Fitting a helical minibinder to a cupin domain

The chemical problem at this site was how to cover a sheet of greasy side chains bordered by loops rich in polar groups. Burying hydrocarbon is generally favorable, while burying a polar group costs it its water. The target was a cupin type-2 domain-containing protein from unclassified Lachnospiraceae, and the binder was a 71-residue minibinder that met it with two helices.

Target sequence: MKLQLKERVAHELFQGKGDALICDIASSDMMHSKNRCFITIRLRQGASLGVHRHEKKSEIYFIMQGRGLYTDNGEEYEIKAGEAVICLDGDEHGILNQEKEELIFIALVINS

Starting binder: QDEEEEDLEELVEELVEKIDKLIEKVEELIERKGKGGGEEIEEELKEVIEIFKEIIELMQKIQEKEQKERQ

The two are predicted to dock like this:
């Protein structure tokens, strides 16, 4: 099994700003049925994942590099490298990079 | 040479094990947070963060080994 990461571009993901540069970390074969997505996301300055609501899924972000403005059910706060945030089933979240340094984070989606 | 360069397959197996452990711990954290749990969430979140860091280190080792084998 090879970890050859192919980067893809999601334009204005969740009606956000700019591009999300996405790499898969592990295939579904490497994970249990409860995990639908395990990826890295890279956001350049001004790019965002728009605020979106999860249904029957929860998601955790772990920030690898940089800092982002995280929206958590309407509350905004900064998260930075070394920190993690969780969006539960039924909640909404989004993240914006306002800094020149690229924002890189892992996203793990868990089915509920 | 004392460590014997870890086989790429062994590193990938270790990565899969860490991912399985991460998923288990995140599921536990999600369940506890959903019940309005308080103070133990902080300790479980720290554990989850440490597993993320271990996974990142493994990913870096795997990438370095793949590059080395291509040379």
């Amino acid at each position: 099994m090879k970890l050859q990461l192919k980067e893809r571009v999601a334009h204005e993901l969740f009606q956000g700003k700019g591009d999300a540069l996405i790499c898969d970390i592990a295939s579904s074969d490497m994970m249990h049925s409860k995990n639908r997505c395990f990826i890295t996301i890279r956001l350049r300055q001004g790019a965002s994942l728009g605020v979106h609501r999860h249904e029957k899924k929860s998601e955790i972000y772990f920030i690898m590099q940089g800092r982002g403005l995280y929206t958590d059910n309407g509350e905004e706060y900064e998260i930075k490298a070394g920190e993690a945030v969780i969006c539960l089933d039924g909640d909404e979240h989004g993240i914006l990079n306002q800094e020149k340094e690229e924002l890189i984070f892992i996203a793990l989606v868990i089915n509920s | 040479q004392d460590e014997e360069e870890e086989d790429l397959e062994e590193l990938v197996e270790e990565l899969v094990e860490k991912i399985d452990k991460l998923i288990e711990k995140v599921e536990e954290l999600i369940e506890r947070k959903g019940k309005g749990g308080g103070e133990e969430i902080e300790e479980e979140l720290k554990e989850v963060i440490e597993i993320f860091k271990e996974i990142i280190e493994l990913m870096q080792k795997i990438q370095e080994k793949e590059q080395k084998e291509r040379q």

All structures and binding effects here were computed rather than measured, so they may be mistaken. At each step, a script made substitutions in the current lead, meaning the best design up to that point.

1. In the modelled complex, the Leu22Tyr and Leu45His variant bound far less favorably than the starting design. Binder Tyr22, in the first helix, traded target Phe38 for Ile60 and Ile110, while His45, in the second, met target Ile86. The whole binder shifted, perhaps because these partly polar rings fitted the greasy sheet poorly.

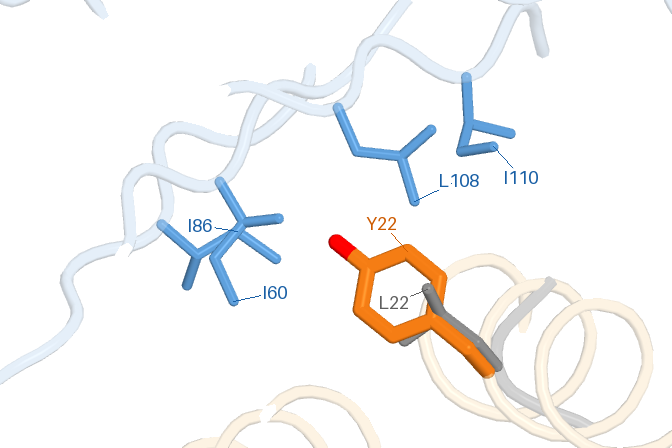
Leu22Tyr near target Ile60, Leu108 and Ile110, with the old binder laid onto the new pose, the old side chain gray, the new one orange and target residues blue. Dashes in these pictures mark polar contacts in a single prediction; a bond that most other predictions lack is treated as absent in the text.

2. With Leu22Glu, Ile23Met, Lys33Gln and Phe52Ala, predicted target engagement fell sharply. No reliable pose emerged, so the new contacts were unknown. Binder Leu22 had rested on target Phe38 and Leu108, and Phe52 on target Ile60, Phe62 and Ile106. Adding charge and removing a ring there plausibly undermined the hydrophobic center.

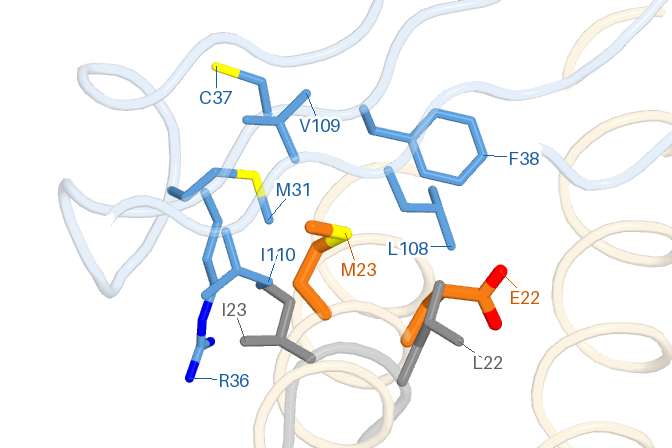
Ile23Met and Leu22Glu with target Met31, Phe38, Leu108 and Ile110.

3. The takeaway for Ile30Val and Gly34Lys was that predicted binding deteriorated badly. The shorter Val30 kept target Leu88 and reached Asp89 but let go of Ser58 and Ile110, while binder Lys34 found no lasting partner. The pose moved, and binder Leu22 lost target Phe38, suggesting a disturbance well along the first helix.

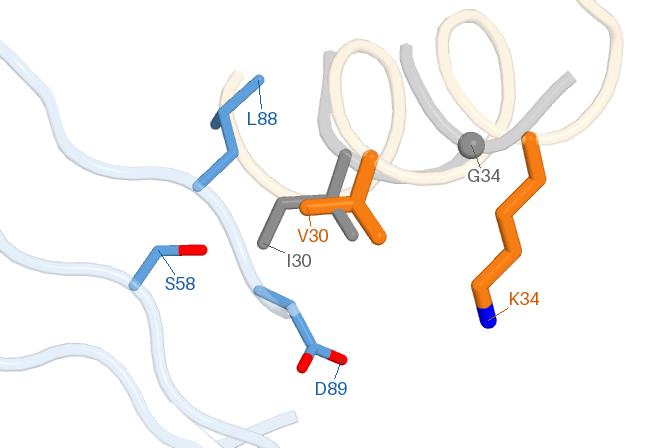
Ile30Val and Gly34Lys near target Ser58, Leu88 and Asp89, with the old binder laid onto the new pose.

4. The Glu27Thr and Met59Ile variant was computed to bind more favorably and became the current lead. Binder position 27 gave up a salt bridge to target Lys34 and now only grazed target Ile110. In the second helix, Met59's packing against target Ile25 gave way to light contact with that residue and Leu5. These thinner contacts did not explain the gain.

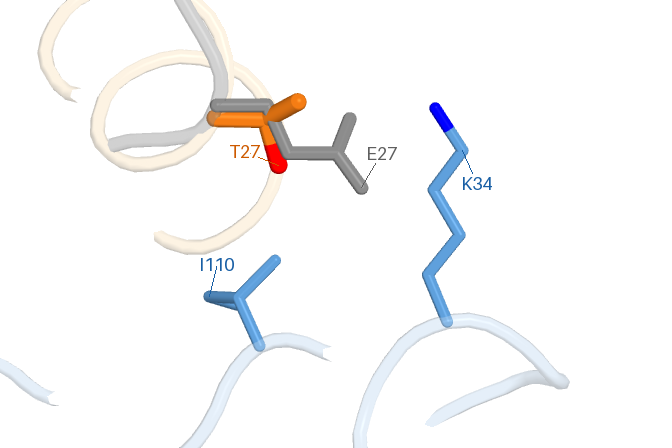
Glu27Thr with target Lys34 and Ile110.

5. The modelled effect of Ile19Val, Asp20Arg, Gly34Ala and Ile49Val was reduced engagement relative to the current lead. Val19 kept target Phe38, Arg20 preserved a hydrogen bond to target His32, and Ala34 still just brushed target Leu88. Val49 held target Phe62 but lost Ala84, a possible cost of the shorter side chain, though no substitution was isolated.

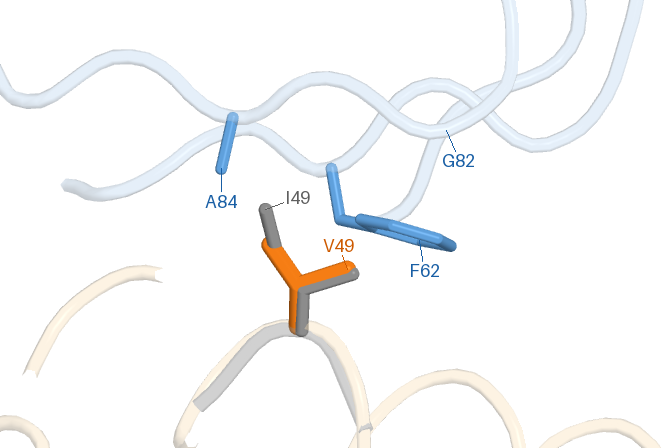
Ile49Val with target Phe62, Gly82 and Ala84.

6. For Ile19Glu and Glu66Gln, predicted binding deteriorated severely. Binder Ile19 had packed against target Phe38, whereas Glu19 merely skimmed target Met31. Position 66 lost its faint contact with target Leu3. One likely cost was exchanging hydrophobic packing for a carboxylate with no hydrogen-bond partner on the target.

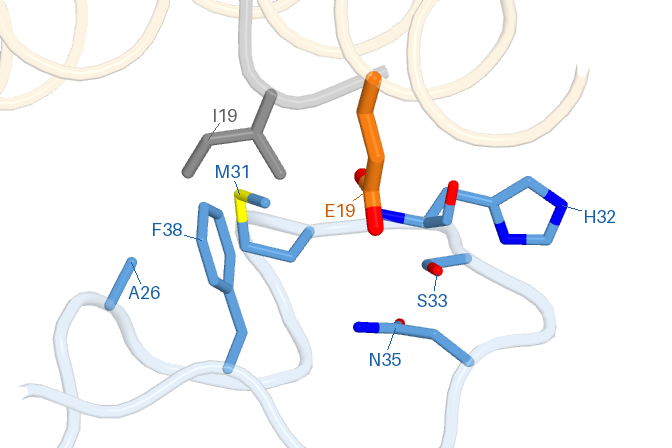
Ile19Glu with target Ala26, Met31, His32 and Phe38.

7. In the calculations, the Val16Met and Ile19Glu variant bound far less favorably than the current lead. Binder Val16 had lightly touched target Met1 and Met30, and Ile19 had covered target Phe38. The variant could not be placed with confidence, leaving no contacts to interpret.

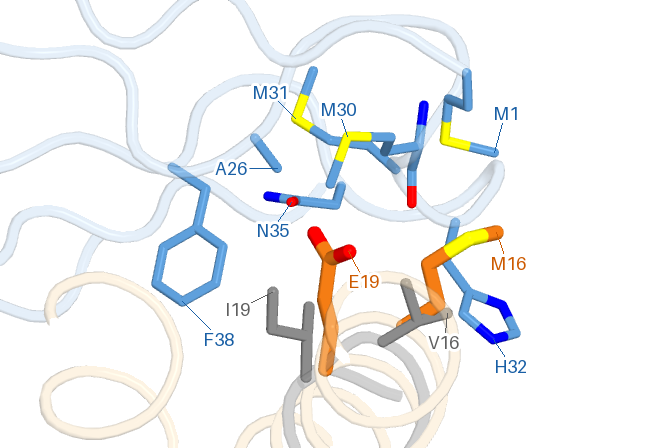
Ile19Glu and Val16Met with target Met1, Met30, Met31 and Phe38.

8. With Gly34Lys and Leu45Met, predicted engagement improved, and both were carried forward. Binder Lys34 packed against target Leu88, which glycine had hardly reached. Met45 settled on target Ile86, whereas leucine had only grazed target Ile60 and Ala84. Long, flexible side chains may have suited this edge, although Lys34 had found no such contact alongside Val30 in step 3.

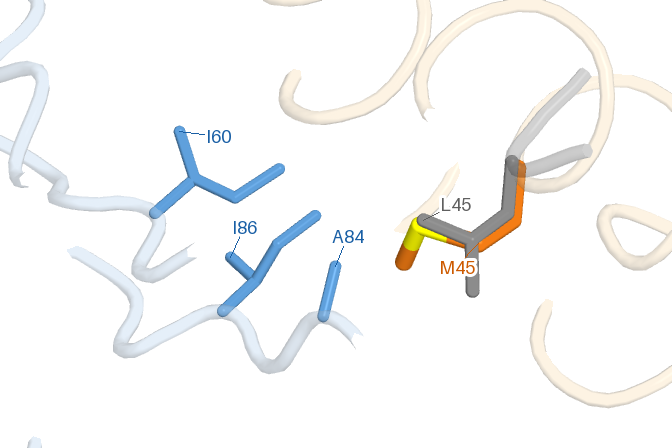
Leu45Met with target Ile60, Ala84 and Ile86.

9. The takeaway for Asp20Val, Thr27Tyr, Val48Leu and Phe52Ile was a large drop in predicted binding. Val20 and Leu48 made only marginal contact, while Tyr27 gained hydrogen bonds to target Arg36 and the Asn111 backbone. Ile52 reached target Phe38 but left Ile60 and Phe62, so lost aromatic packing may have outweighed the new bonds.

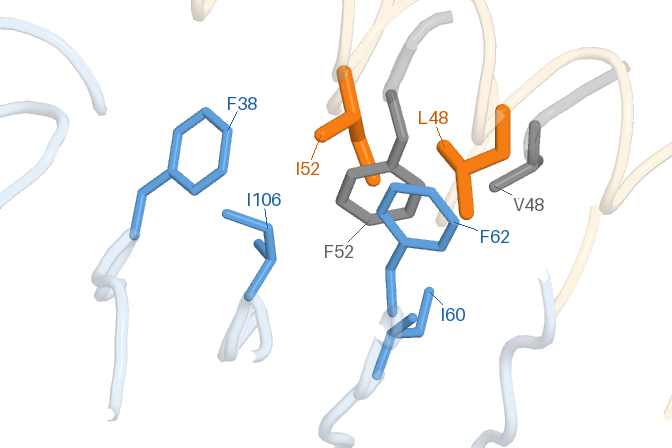
Phe52Ile and Val48Leu with target Phe38, Ile60, Phe62 and Ile106.

10. The Thr27Ser, Lys33Ala, Val48Ala and Phe52Tyr variant was modelled to bind much less favorably than the current lead. It gave no dependable pose. Alanine removed the long chain that binder Lys33 had laid on target Ile86 and Leu88, and tyrosine added a hydroxyl to a ring that had faced hydrophobic residues. Either could have contributed.

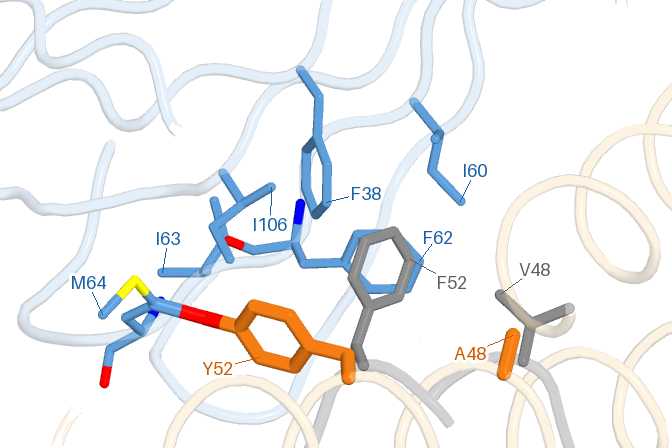
Phe52Tyr and Val48Ala with target Phe38, Ile60, Phe62 and Ile106.

11. The computed effect of Glu9Asp and Ile19Glu was reduced engagement. Binder position 9 stayed clear of the target. This time Glu19 kept isoleucine's packing on target Met31 and Phe38, and hydrogen-bonded to the target's Ser27 side chain and the backbone of Ser27 and Ser28. Those bonds may not have fully repaid the cost of stripping water from the charge.

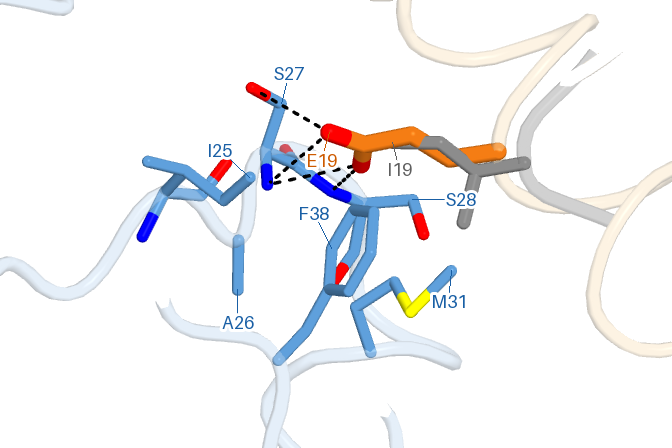
Ile19Glu with target Ser27, Ser28, Met31 and Phe38.

12. For Lys33Ile, Ile49Phe, Phe52Leu and Gln63Trp, predicted binding worsened greatly. Phe49 spread onto target Gly82 and Glu83, and Trp63 met target Leu5. However, Ile33 lost target Ile86, and Leu52 exchanged target Ile60 for Phe38. Binder Val26 and Met45 also came off target Ile60 and Ile86, respectively, suggesting that added bulk elsewhere could not replace coverage of the sheet.

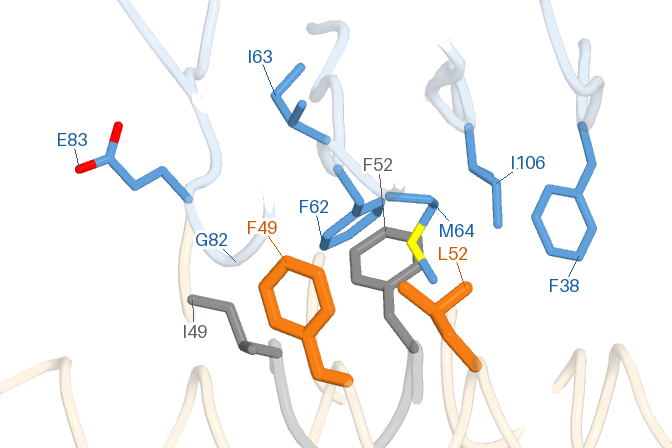
Ile49Phe and Phe52Leu with target Phe38, Phe62, Gly82 and Ile106.

13. In the modelled complex, the Ile56Phe and Gln63Met variant bound less favorably than the current lead. Binder Ile56 had touched target Phe62, Met64 and Ile106, but the larger ring kept only Met64. Met63 picked up target Leu5, while binder Ile59 lost target Leu3. The ring may have been an awkward fit, though it was not tested alone.

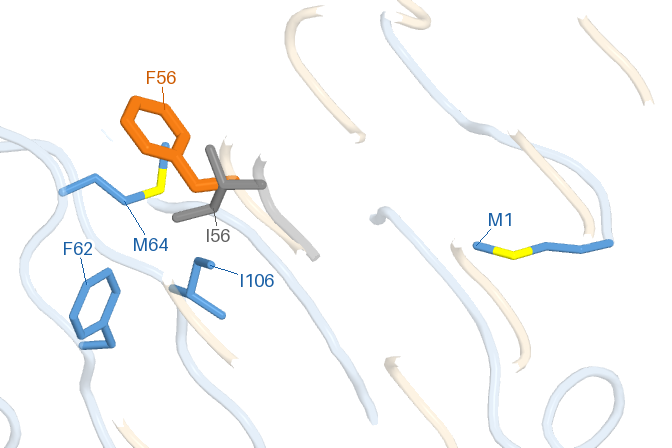
Ile56Phe with target Phe62, Met64 and Ile106.

14. With Met45Thr and Val48Asn, predicted engagement was greatly reduced. Thr45 left target Ile86 for Phe62, Glu83 and Ala84, and Asn48 also moved against target Phe62. Binder Phe52 meanwhile lost target Ile60 and Phe62. Small polar groups apparently made poor replacements for an aromatic ring on that patch.

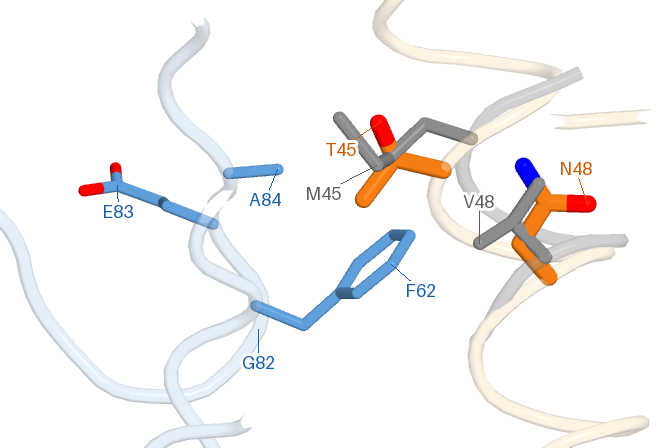
Met45Thr and Val48Asn near target Phe62, Glu83 and Ala84, with the old binder laid onto the new pose.

15. The takeaway for Glu9Asp, Val16Met, Ile19Glu and Ile56Ala was that predicted binding improved, and all four entered the current lead. Asp9 remained off the interface, and Ala56 kept only target Met64. Met16 left target Met30 for Ser27 and Ser28. Glu19 hydrogen-bonded to the backbone of those serines while packing on target Ala26, Ser27, Met31 and Phe38, and binder Asp20 gained a bond to target Ser28. Only Val16Met and Ile56Ala separated this variant from step 11, so one or both made the difference, perhaps by seating the first helix better against the loop.

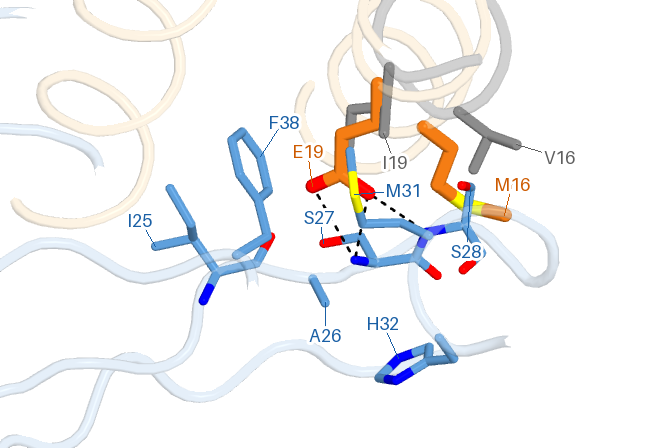
Ile19Glu and Val16Met with target Ala26, Ser27, Ser28, Met31 and Phe38.

16. The Val12Ile and Gln60Arg variant was computed to bind about as favorably as the current lead and was not kept. Ile12 added target Lys2 to its contact with Leu3, while Arg60, like the glutamine before it, only brushed target Met64. Both changes seemed too peripheral to matter much.

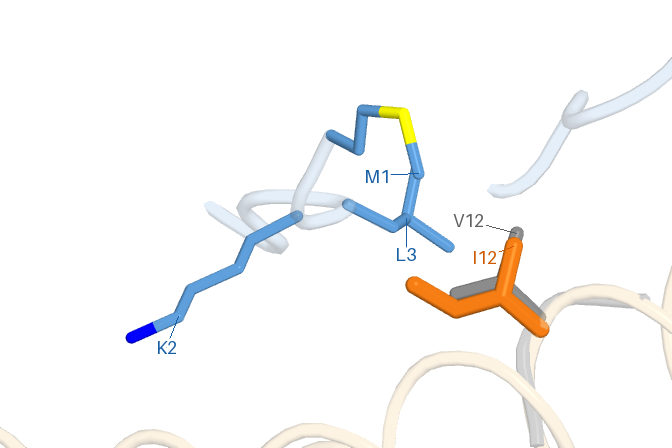
Val12Ile with target Met1, Lys2 and Leu3.

17. The predicted effect of Val48Ser and Phe52Asp was reduced engagement. Both new side chains lay against target Phe62, and position 52 lost target Ile60 and Ile106. Binder Glu19 also slipped from target Ala26 and Met31. A hydroxyl and a carboxylate were probably poor partners for this nonpolar surface.

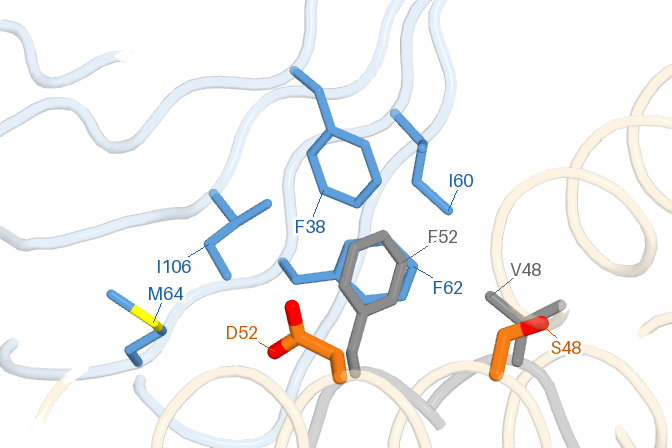
Phe52Asp and Val48Ser with target Ile60, Phe62 and Ile106.

18. For Lys33Met and Glu66Gln, predicted binding held roughly steady, and the current lead stayed. Met33 covered target Ile86 and Leu88 just as lysine had, suggesting that chain length mattered more there than charge. Gln66 lost the hydrogen bond to the target's Leu5 backbone, possibly offset by binder Ile23 gaining target Phe38 and Leu108.

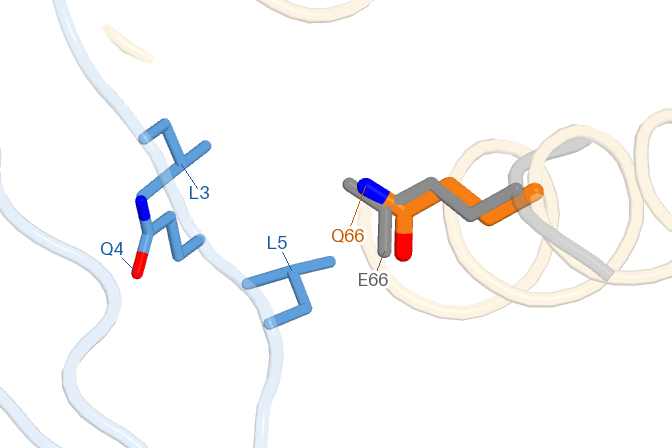
Glu66Gln with target Leu3, Gln4 and Leu5.

The best design overall came from step 15. It carried Glu9Asp, Val16Met, Ile19Glu, Glu27Thr, Gly34Lys, Leu45Met, Ile56Ala and Met59Ile. Its interface was modelled with confidence, and it was predicted to bind far better than the start.

Final binder: QDEEEEDLDELVEELMEKEDKLIEKVTELIERKKKGGGEEIEEEMKEVIEIFKEIAELIQKIQEKEQKERQ

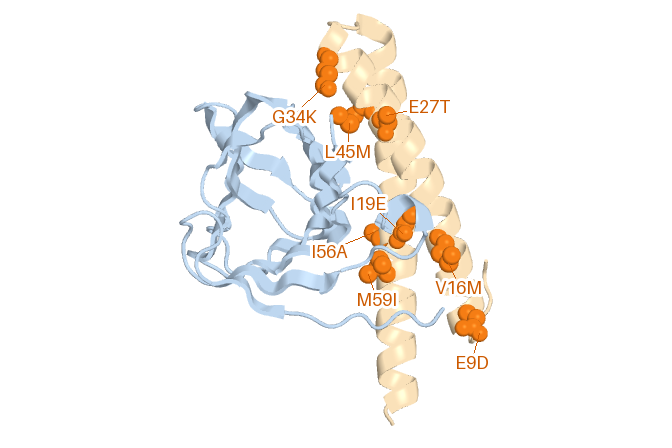
The whole final complex, with the target pale blue, the binder pale orange and side chains that differ from the start as orange spheres.

Taken together, the predictions favored a hydrophobic face over the target's sheet. On the first helix, Leu22, Val26, Leu29 and Ile30 covered target Phe38, Ile60, Ile86, Leu108 and Ile110. On the second, Phe52 sat on target Ile60, Phe62 and Ile106, supported by binder Met45 and Ile49. Every variant that replaced Phe52 fared worse, although each carried other substitutions too.

At the edges, the predictions favored long, flexible side chains at binder positions 33 and 34, with Lys34 ending up hydrogen-bonded to target Ser112. Alanine sufficed at position 56. Position 19 suited isoleucine, or glutamate when it bonded to the target's Ser27 and Ser28 backbone in a design that also had Met16 and Ala56. The changes to avoid, judging from these combined substitutions, were polar side chains at binder positions 22, 45, 48 and 52, a shorter one at 30, a bulky ring at 56, and a charge at 19 with nothing to bond to.